The target here is a bacterial HNH domain-containing protein, and the binder is a nanobody. What makes the site awkward is that it mixes chemistries over a short distance. Target residues L29, V31, F36 and Y87 offer greasy or aromatic surface, while R25, R35 and K91 bring positive charge, D26 and E38 bring negative charge, and S27 and S34 are small and polar. A binder has to bury the first group without leaving the charged ones unpaired. Everything below is computed, structures and gains or losses alike; nothing was measured, and whether any of these designs really binds is unknown.

Target sequence: MIPKVKRIRLKGVALKKLCEAVYDRDSGLCVNCSRFVEPGVKPHHEPLKSQGGQDRLEDMAMLCNDCHYLRHNAAEGVVIGQKVKAYLSTKYDHQE
Starting nanobody: EVQLQESGGGLVQAGGSLRLSCAASGRTISDYNVGWFRQAPGKEREFVAEIMSDDGTTYYADSVKGRFTISRDNAKNTVYLQMNSLKPEDTAVYYCAAWQYGDPDKLYWGQGTQVTVSS

In silico complex, binder last:
């Protein structure tokens, strides 16, 4: 019996470990601009958390603070979101 | 693949200066974003400075801003870190790293060079 996918919500130590795994997957680099991102910066959710983004690798990517700010606060942020979505699709959307 | 070799480390008194070099071989360094990182004993590696390949824009950690300058000499295929007004807190092994846009899975690291700042 294959169980259905559960919604993933994390906090505390589990969230910290997920954030570290996202950071390690992304090599500490901003997915949008390739600047180095300080360890401890919280990963960005794409889709946005308010739009259903979950606490899981498939919905999270590193953005530097400047790109994260632009994603939430500027019209150009739509392009940033599209780029993050495309990046995550390259990691998770094929059947291997 | 790009290979990186740091040099220029050593012992210096507080207030002094050093210039670190990150010499590249195998590839042209200007095709890469290049960063300097440092690691003190018992601490995690931390970002120091970077220079971006597309436009040469530089970024610095707050702890070194105003004291350190990253630069690139394409003719020598080398990136430099000029470190001025050195403090004992700057003591660490310094590493350079290179990476390209859109390829976050592939960072190329040097072997590191020791910088020791005595009070």
């Amino acid at each position: 019996m294959i169980p259905k996918v559960k919604r993933i919500r994390l906090k505390g130590v589990a969230l910290k470990k997920l954030c570290e795994a996202v950071y390690d997957r992304d090599s500490g680099l901003c997915v949008n601009c390739s600047r180095f991102v300080e360890p401890g910066v919280k990963p960005h959710h794409e889709p946005l958390k308010s739009q259903g983004g979950q606490d899981r690798l498939e919905d999270m990517a590193m953005l530097c603070n400047d790109c994260h700010y632009l994603r939430h606060n500027a019209a150009e942020g739509v392009v940033i979101g599209q780029k993050v979505k495309a990046y995550l699709s390259t990691k998770y959307d094929h059947q291997e | 693949e790009v290979q990186l070799q740091e040099s220029g480390g050593g012992l210096v008194q507080a207030g002094g200066s050093l210039r670190l070099s990150c010499a590249a071989s195998g590839r042209t360094i200007s095709d890469y974003n290049v960063g300097w990182f440092r690691q003190a004993p018992g601490k995690e590696r931390e970002f120091v400075a970077e220079i971006m390949s597309d436009d040469g824009t530089t970024y610095y950690a707050d702890s070194v801003k105003g004291r350190f300058t990253i630069s690139r000499d394409n003719a020598k295929n080398t990136v430099y870190l000029q470190m001025n007004s050195l403090k004992p807190e700057d003591t660490a092994v310094y590493y350079c790293a290179a990476w390209q846009y859109g390829d976050p899975d592939k960072l190329y690291w040097g072997q590191g060079t020791q910088v020791t700042v005595s009070s």

Numbering simply counts along each chain as shown, so it won't match the usual antibody schemes. In the starting model, CDR2 residues E50, M52 and Y59 gathered around target R35, with E50 forming a salt bridge to it. CDR3 covered the rest: W99 and L107 on L29, Y101 beside C33 and S34, P104 against Y87, and D105 paired with K91. Framework residues F37 and F47 lay against F36. Each mutation was made on the current lead, which changed only when a variant was predicted to beat it.

Trial 1 was M52→W in CDR2. Predicted binding deteriorated versus the current lead, so the start stayed in place. M52 had rested against target R35, and with tryptophan there the model gave no placement it could trust. My inference is that the much larger ring system was too bulky for that spot.

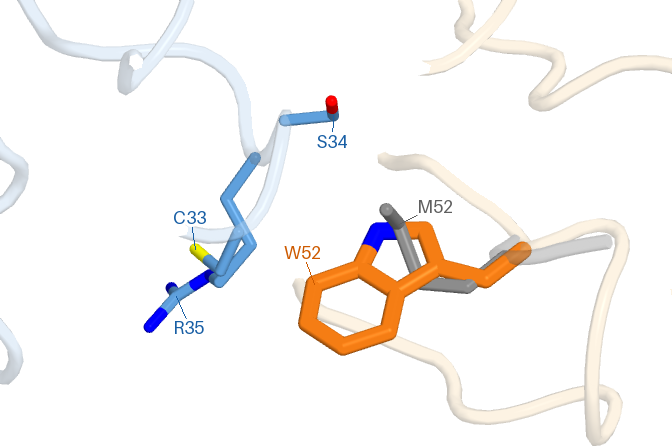
M52→W, with the variant laid onto the earlier design's pose, the old side chain in gray, the new one in orange and target residues C33, S34 and R35 in blue. Only one of the repeated predictions is pictured each time, with dashes for its possible hydrogen bonds; a bond that most other predictions lack is treated as absent in the text.

Trial 2 was Y101→V in CDR3. The mutation was predicted to weaken binding, and the lead was kept. Y101 had covered target C33 and S34; no reliable pose came back for valine. Valine is smaller and its side chain can't hydrogen-bond, which probably suits a neighborhood containing a serine less well.

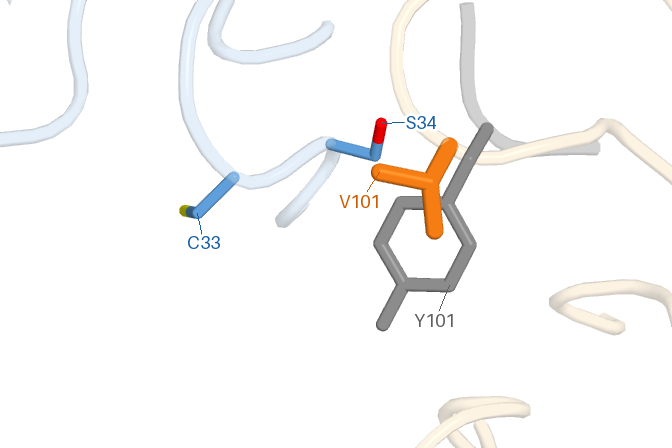
Y101→V, shown with target residues C33 and S34.

Trial 3 was Y101→I at the same position. Entry Y101→I, predicted effect: unfavorable for binding. The lead didn't change. Isoleucine is a little larger than valine but just as nonpolar, and again the model couldn't settle the contact with C33 and S34. The same inference covers both: a purely aliphatic side chain offers S34 no polar partner.

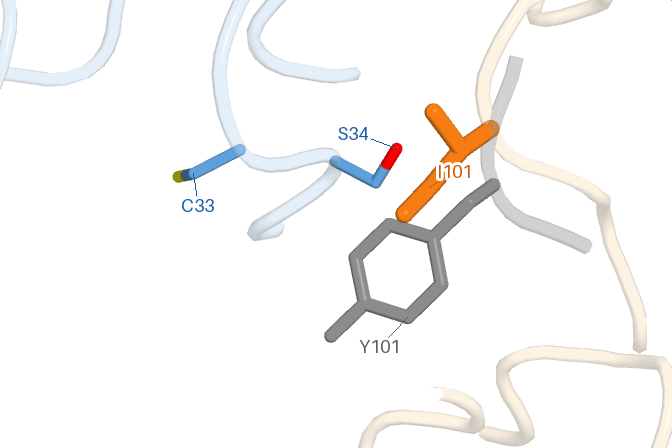
Y101→I, shown with target residues C33 and S34.

Trial 4 paired a CDR2 mutation with a CDR3 one, Y59→N/L107→T. Against the target, the variant was predicted to perform worse than the current lead, and it was dropped. Y59 had leaned on R35, and L107 had sat on S27 and L29; neither replacement was placed with confidence. Threonine is smaller and more polar than leucine, a likely handicap beside L29, but the pair can't tell us which mutation did the damage.

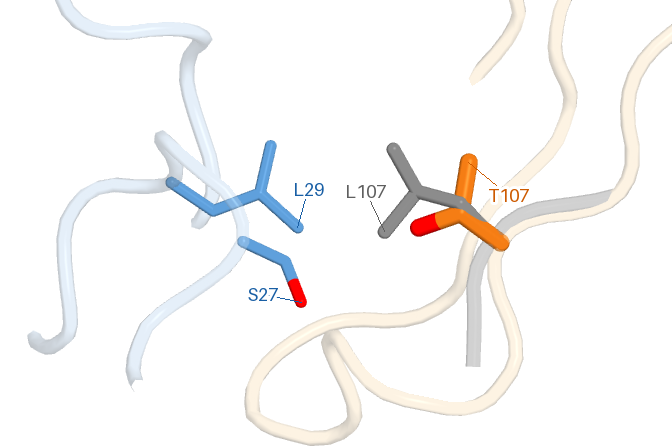
L107→T from the double mutant, laid onto the earlier design's pose, with target residues S27 and L29.

Trial 5 was another pair, S53→W/Y101→D. Predicted binding improved over the current lead, and both mutations were carried forward. W53 made no steady contact with the target, as S53 hadn't before it. D101 gave up the tyrosine's broad contact with C33 and S34 for a hydrogen bond to S34. Binder N33 also gained a hydrogen bond to S34, and D105 now touched R25 as well as pairing with K91. On the debit side, F37 let go of F36, M52 let go of R35, and the W99 side chain lost its hydrogen bond to the S34 backbone. A polar partner for S34 is a plausible part of the gain, but W53 was never tested apart from D101, so the credit stays shared.

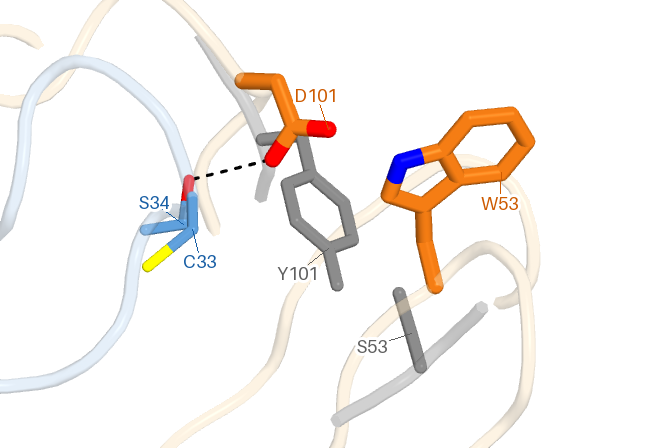
S53→W/Y101→D, shown with target residues C33 and S34.

Trial 6 was G102→A, in the middle of CDR3. The mutation was predicted to weaken binding by a large margin, so the trial 5 design remained the lead. G102 had only grazed target V31 and Y87, yet adding a single methyl left the model without a dependable pose. Perhaps there was no spare room, or the loop needed glycine's freedom; the contacts can't separate the two.

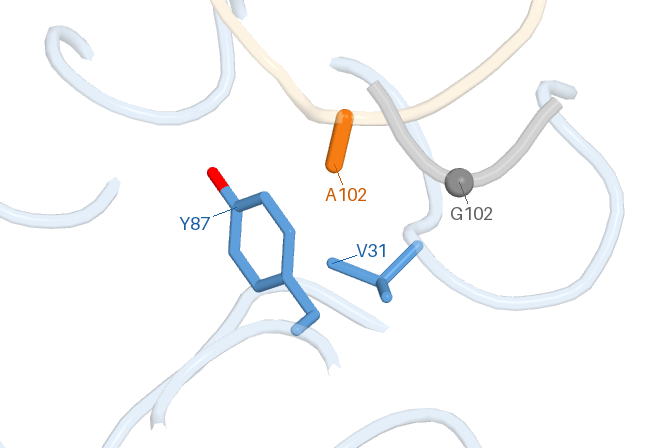
G102→A, laid onto the earlier design's pose, with target residues V31 and Y87.

Trial 7 was L107→P, near the end of CDR3. Entry L107→P, predicted effect: strongly unfavorable for binding. The lead held its place. L107 had covered S27 and L29, and the proline version had no trustworthy placement. Proline is rigid and has less greasy surface to offer than leucine, which is probably a poor trade next to L29.

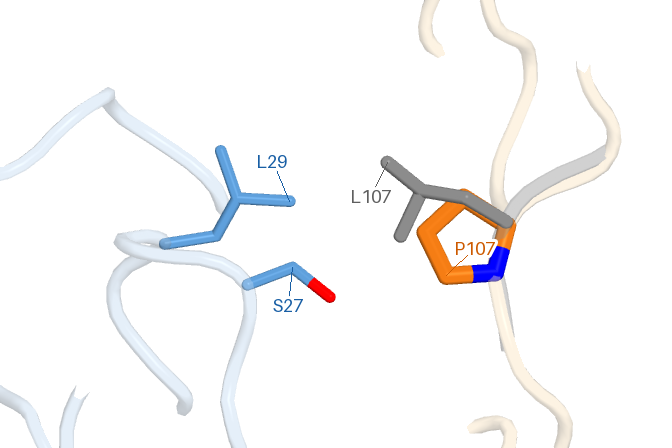
L107→P, laid onto the earlier design's pose, with target residues S27 and L29.

Trial 8 was G102→L. Against the target, this variant was predicted to perform far worse than the current lead, which stayed as it was. You might hope a leucine here would find V31 and Y87, the residues glycine just brushed. No confident contact appeared, which fits the idea that this position has little tolerance for a side chain.

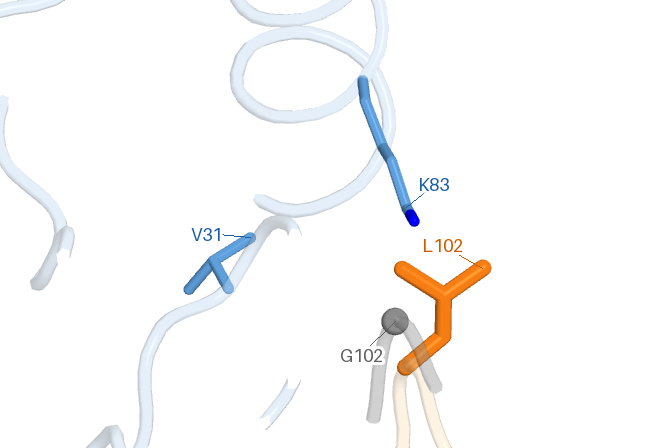
G102→L, shown with target residues V31 and K83.

Trial 9 was G102→T. Predicted binding deteriorated sharply versus the current lead, and the mutation was discarded. Threonine is polar where leucine is greasy, but it too replaced glycine's light touch on V31 and Y87 with an uncertain pose. Since alanine, leucine and threonine differ so much in chemistry, what they share, simply having a side chain, looks like the likelier problem.

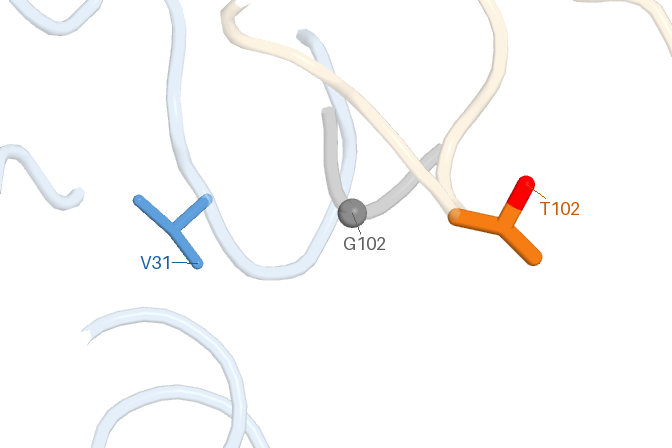
G102→T, laid onto the earlier design's pose, with target residue V31.

Trial 10 was L107→F. The mutation was predicted to weaken binding by a wide margin, leaving the lead alone. Phenylalanine is every bit as hydrophobic as leucine, so greasiness alone wasn't enough to keep a confident hold on S27 and L29. The bulkier, flat ring may not have suited the space leucine filled.

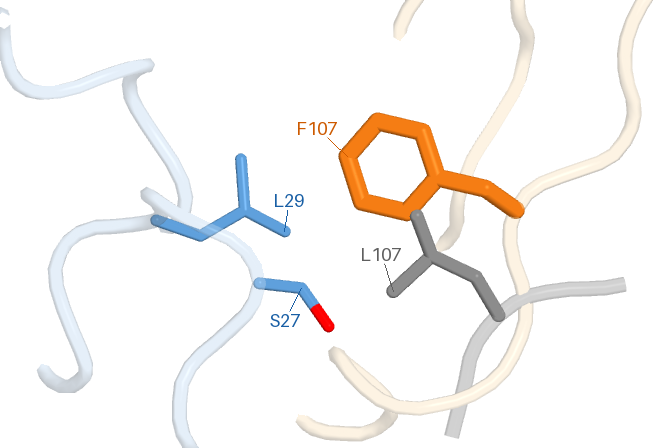
L107→F, shown with target residues S27 and L29.

Trial 11 was D105→Y. Entry D105→Y, predicted effect: unfavorable for binding. The lead went on unchanged. In the lead, D105 sat against R25, Y87 and K91 and formed a salt bridge with K91. Y105 turned to L29 instead, and its side chain hydrogen-bonded to the backbone of C30 and V31. F37 regained F36 and W99 regained its bond to the S34 backbone, but N33 lost S34 and P104 lost V31. Plenty of new contacts, then, but probably not enough to make up for losing a negative charge beside two positive residues.

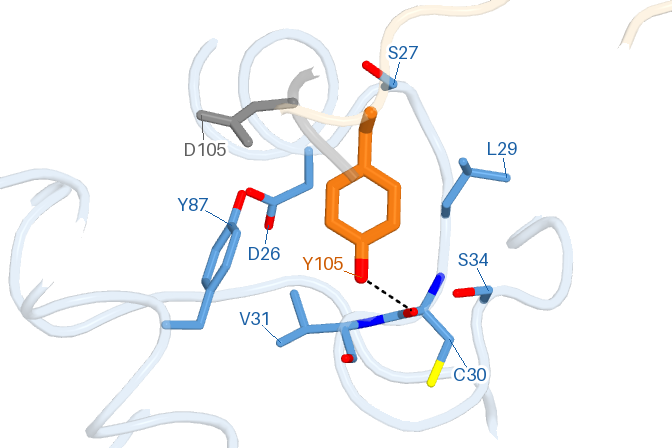
D105→Y, shown with target residues D26, S27, L29, C30, V31, S34 and Y87.

Trial 12 was Y59→G in CDR2. Against the target, the variant was predicted to perform better than the current lead, and it took over as the new one. That may look odd, because Y59 had been resting on R35 and G59 touched nothing steadily. N33 also lost its hydrogen bond to S34, and D105 its contact with R25. The one listed gain was the W99 side chain's hydrogen bond to the S34 backbone. The contacts don't really explain the improvement; they only suggest that the tyrosine was dispensable.

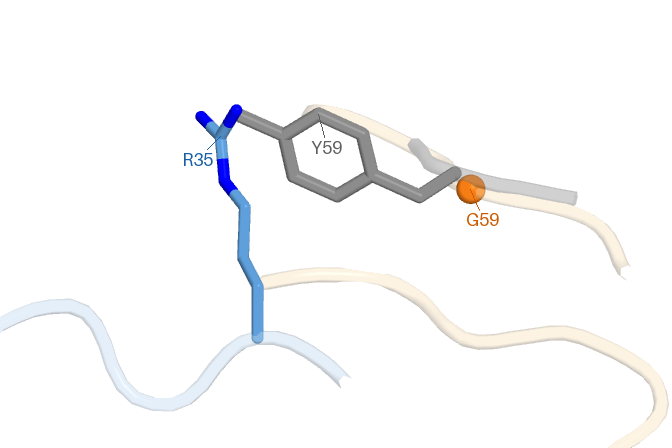
Y59→G, shown with target residue R35.

Trial 13 was a CDR3 pair, D101→Y/D105→W. Predicted binding deteriorated badly versus the current lead, so both aspartates stayed. D101 had been hydrogen-bonded to S34, and D105 had been paired with K91 and lying against Y87. Neither aromatic replacement got a reliable pose. Losing the charge opposite K91 is a reasonable suspect, as in trial 11, but the two mutations weren't separated.

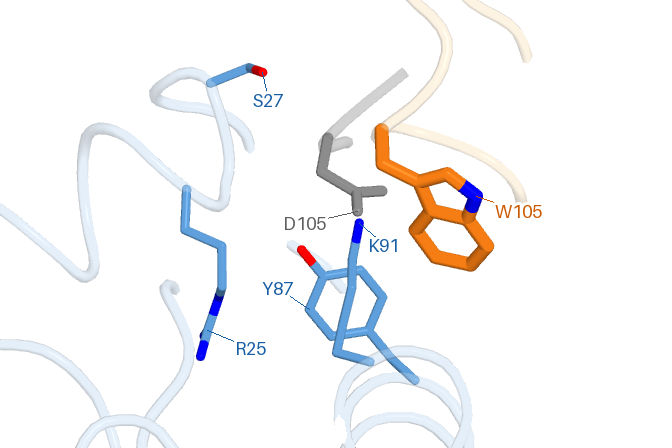
D105→W from the double mutant, shown with target residues R25, S27, Y87 and K91.

Trial 14 was L107→P again, this time on the newer lead. The mutation was predicted to weaken binding greatly, and the lead was kept. Here the pose was clearer: P107 still touched S27 but no longer reached L29, and neighboring P104 lost D26. That supports the earlier guess that proline gives up useful greasy contact.

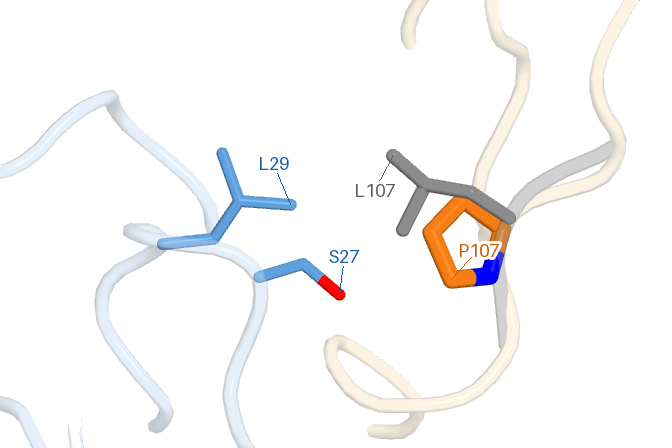
L107→P on the newer lead, shown with target residues S27 and L29.

Trial 15 was D103→R in CDR3. Entry D103→R, predicted effect: strongly favorable for binding. It became the new lead. Neither D103 nor R103 had a steady contact with the target, and no other contact changed. The mutation swaps a negative charge for a positive one, but nothing in the interface shows why that should help, so I'd leave this one unexplained.

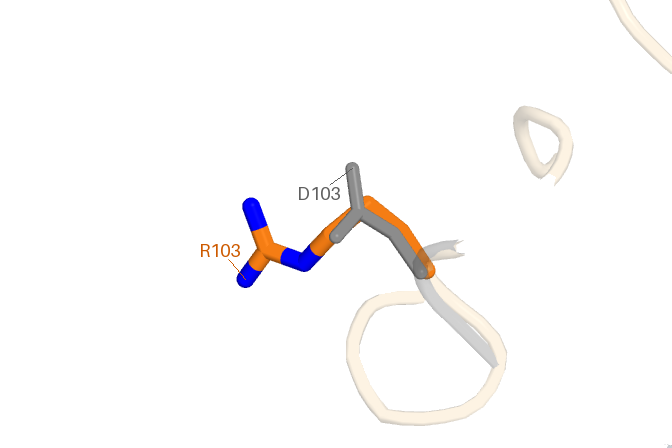
D103→R, with no target residue close enough to be drawn.

Trial 16 was P104→S. Against the target, the variant was predicted to perform far worse than the current lead, which therefore stood. P104 had nestled among D26, L29, V31 and Y87, while its backbone hydrogen-bonded to S27. S104 kept that backbone bond and some contact with L29 but lost the other three. Swapping a greasy ring for a small polar side chain likely cost too much buried surface.

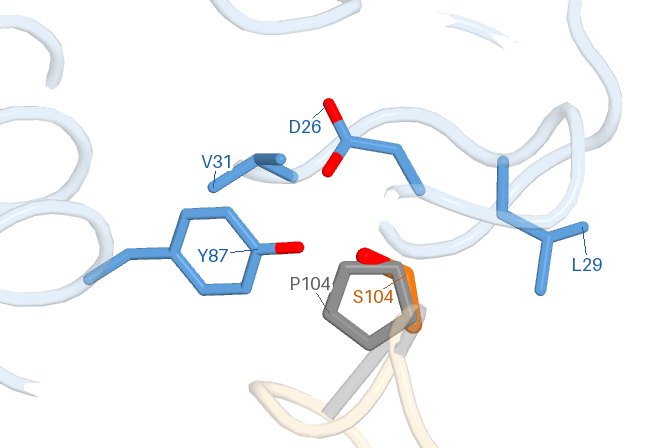
P104→S, shown with target residues D26, L29, V31 and Y87.

The overall best was therefore the trial 15 design, carrying S53→W, Y59→G, Y101→D and D103→R, and predicted to bind far better than the start.

Final nanobody: EVQLQESGGGLVQAGGSLRLSCAASGRTISDYNVGWFRQAPGKEREFVAEIMWDDGTTGYADSVKGRFTISRDNAKNTVYLQMNSLKPEDTAVYYCAAWQDGRPDKLYWGQGTQVTVSS

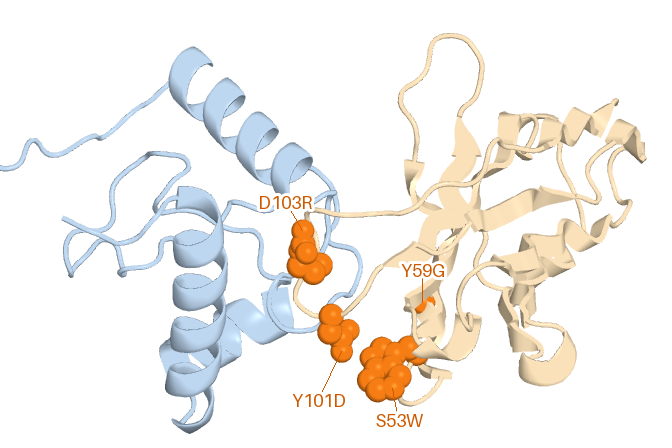
The whole final complex, with the target in pale blue, the binder in pale orange and the side chains that differ from the start as orange spheres.

So what does this target want from a binder? The predictions favor a CDR3 that does most of the work. Keep leucine at 107 to cover S27 and L29: threonine (tested only in a pair), proline and phenylalanine all lost. Keep proline at 104, where it fills the patch around L29, V31 and Y87. Keep an acid at 105 to face K91, since tyrosine lost alone and tryptophan lost in a pair. Leave 102 as glycine, because every side chain tried there was costly.

At 101, something able to hydrogen-bond with S34 looks better than a plain aliphatic; aspartate is the best supported, though it arrived together with W53. W99 reaches L29 and the S34 backbone, and E50 pairs with R35 while F47 covers F36. None of those three was mutated, so their value is inferred from contacts alone. Around R35, extra bulk isn't favored: tryptophan at 52 lost, and glycine at 59 beat tyrosine. Arginine at 103 is worth keeping even without a visible reason. One loose end is binder D62, which sits near target E38 with the same negative charge, a mismatch that no trial addressed.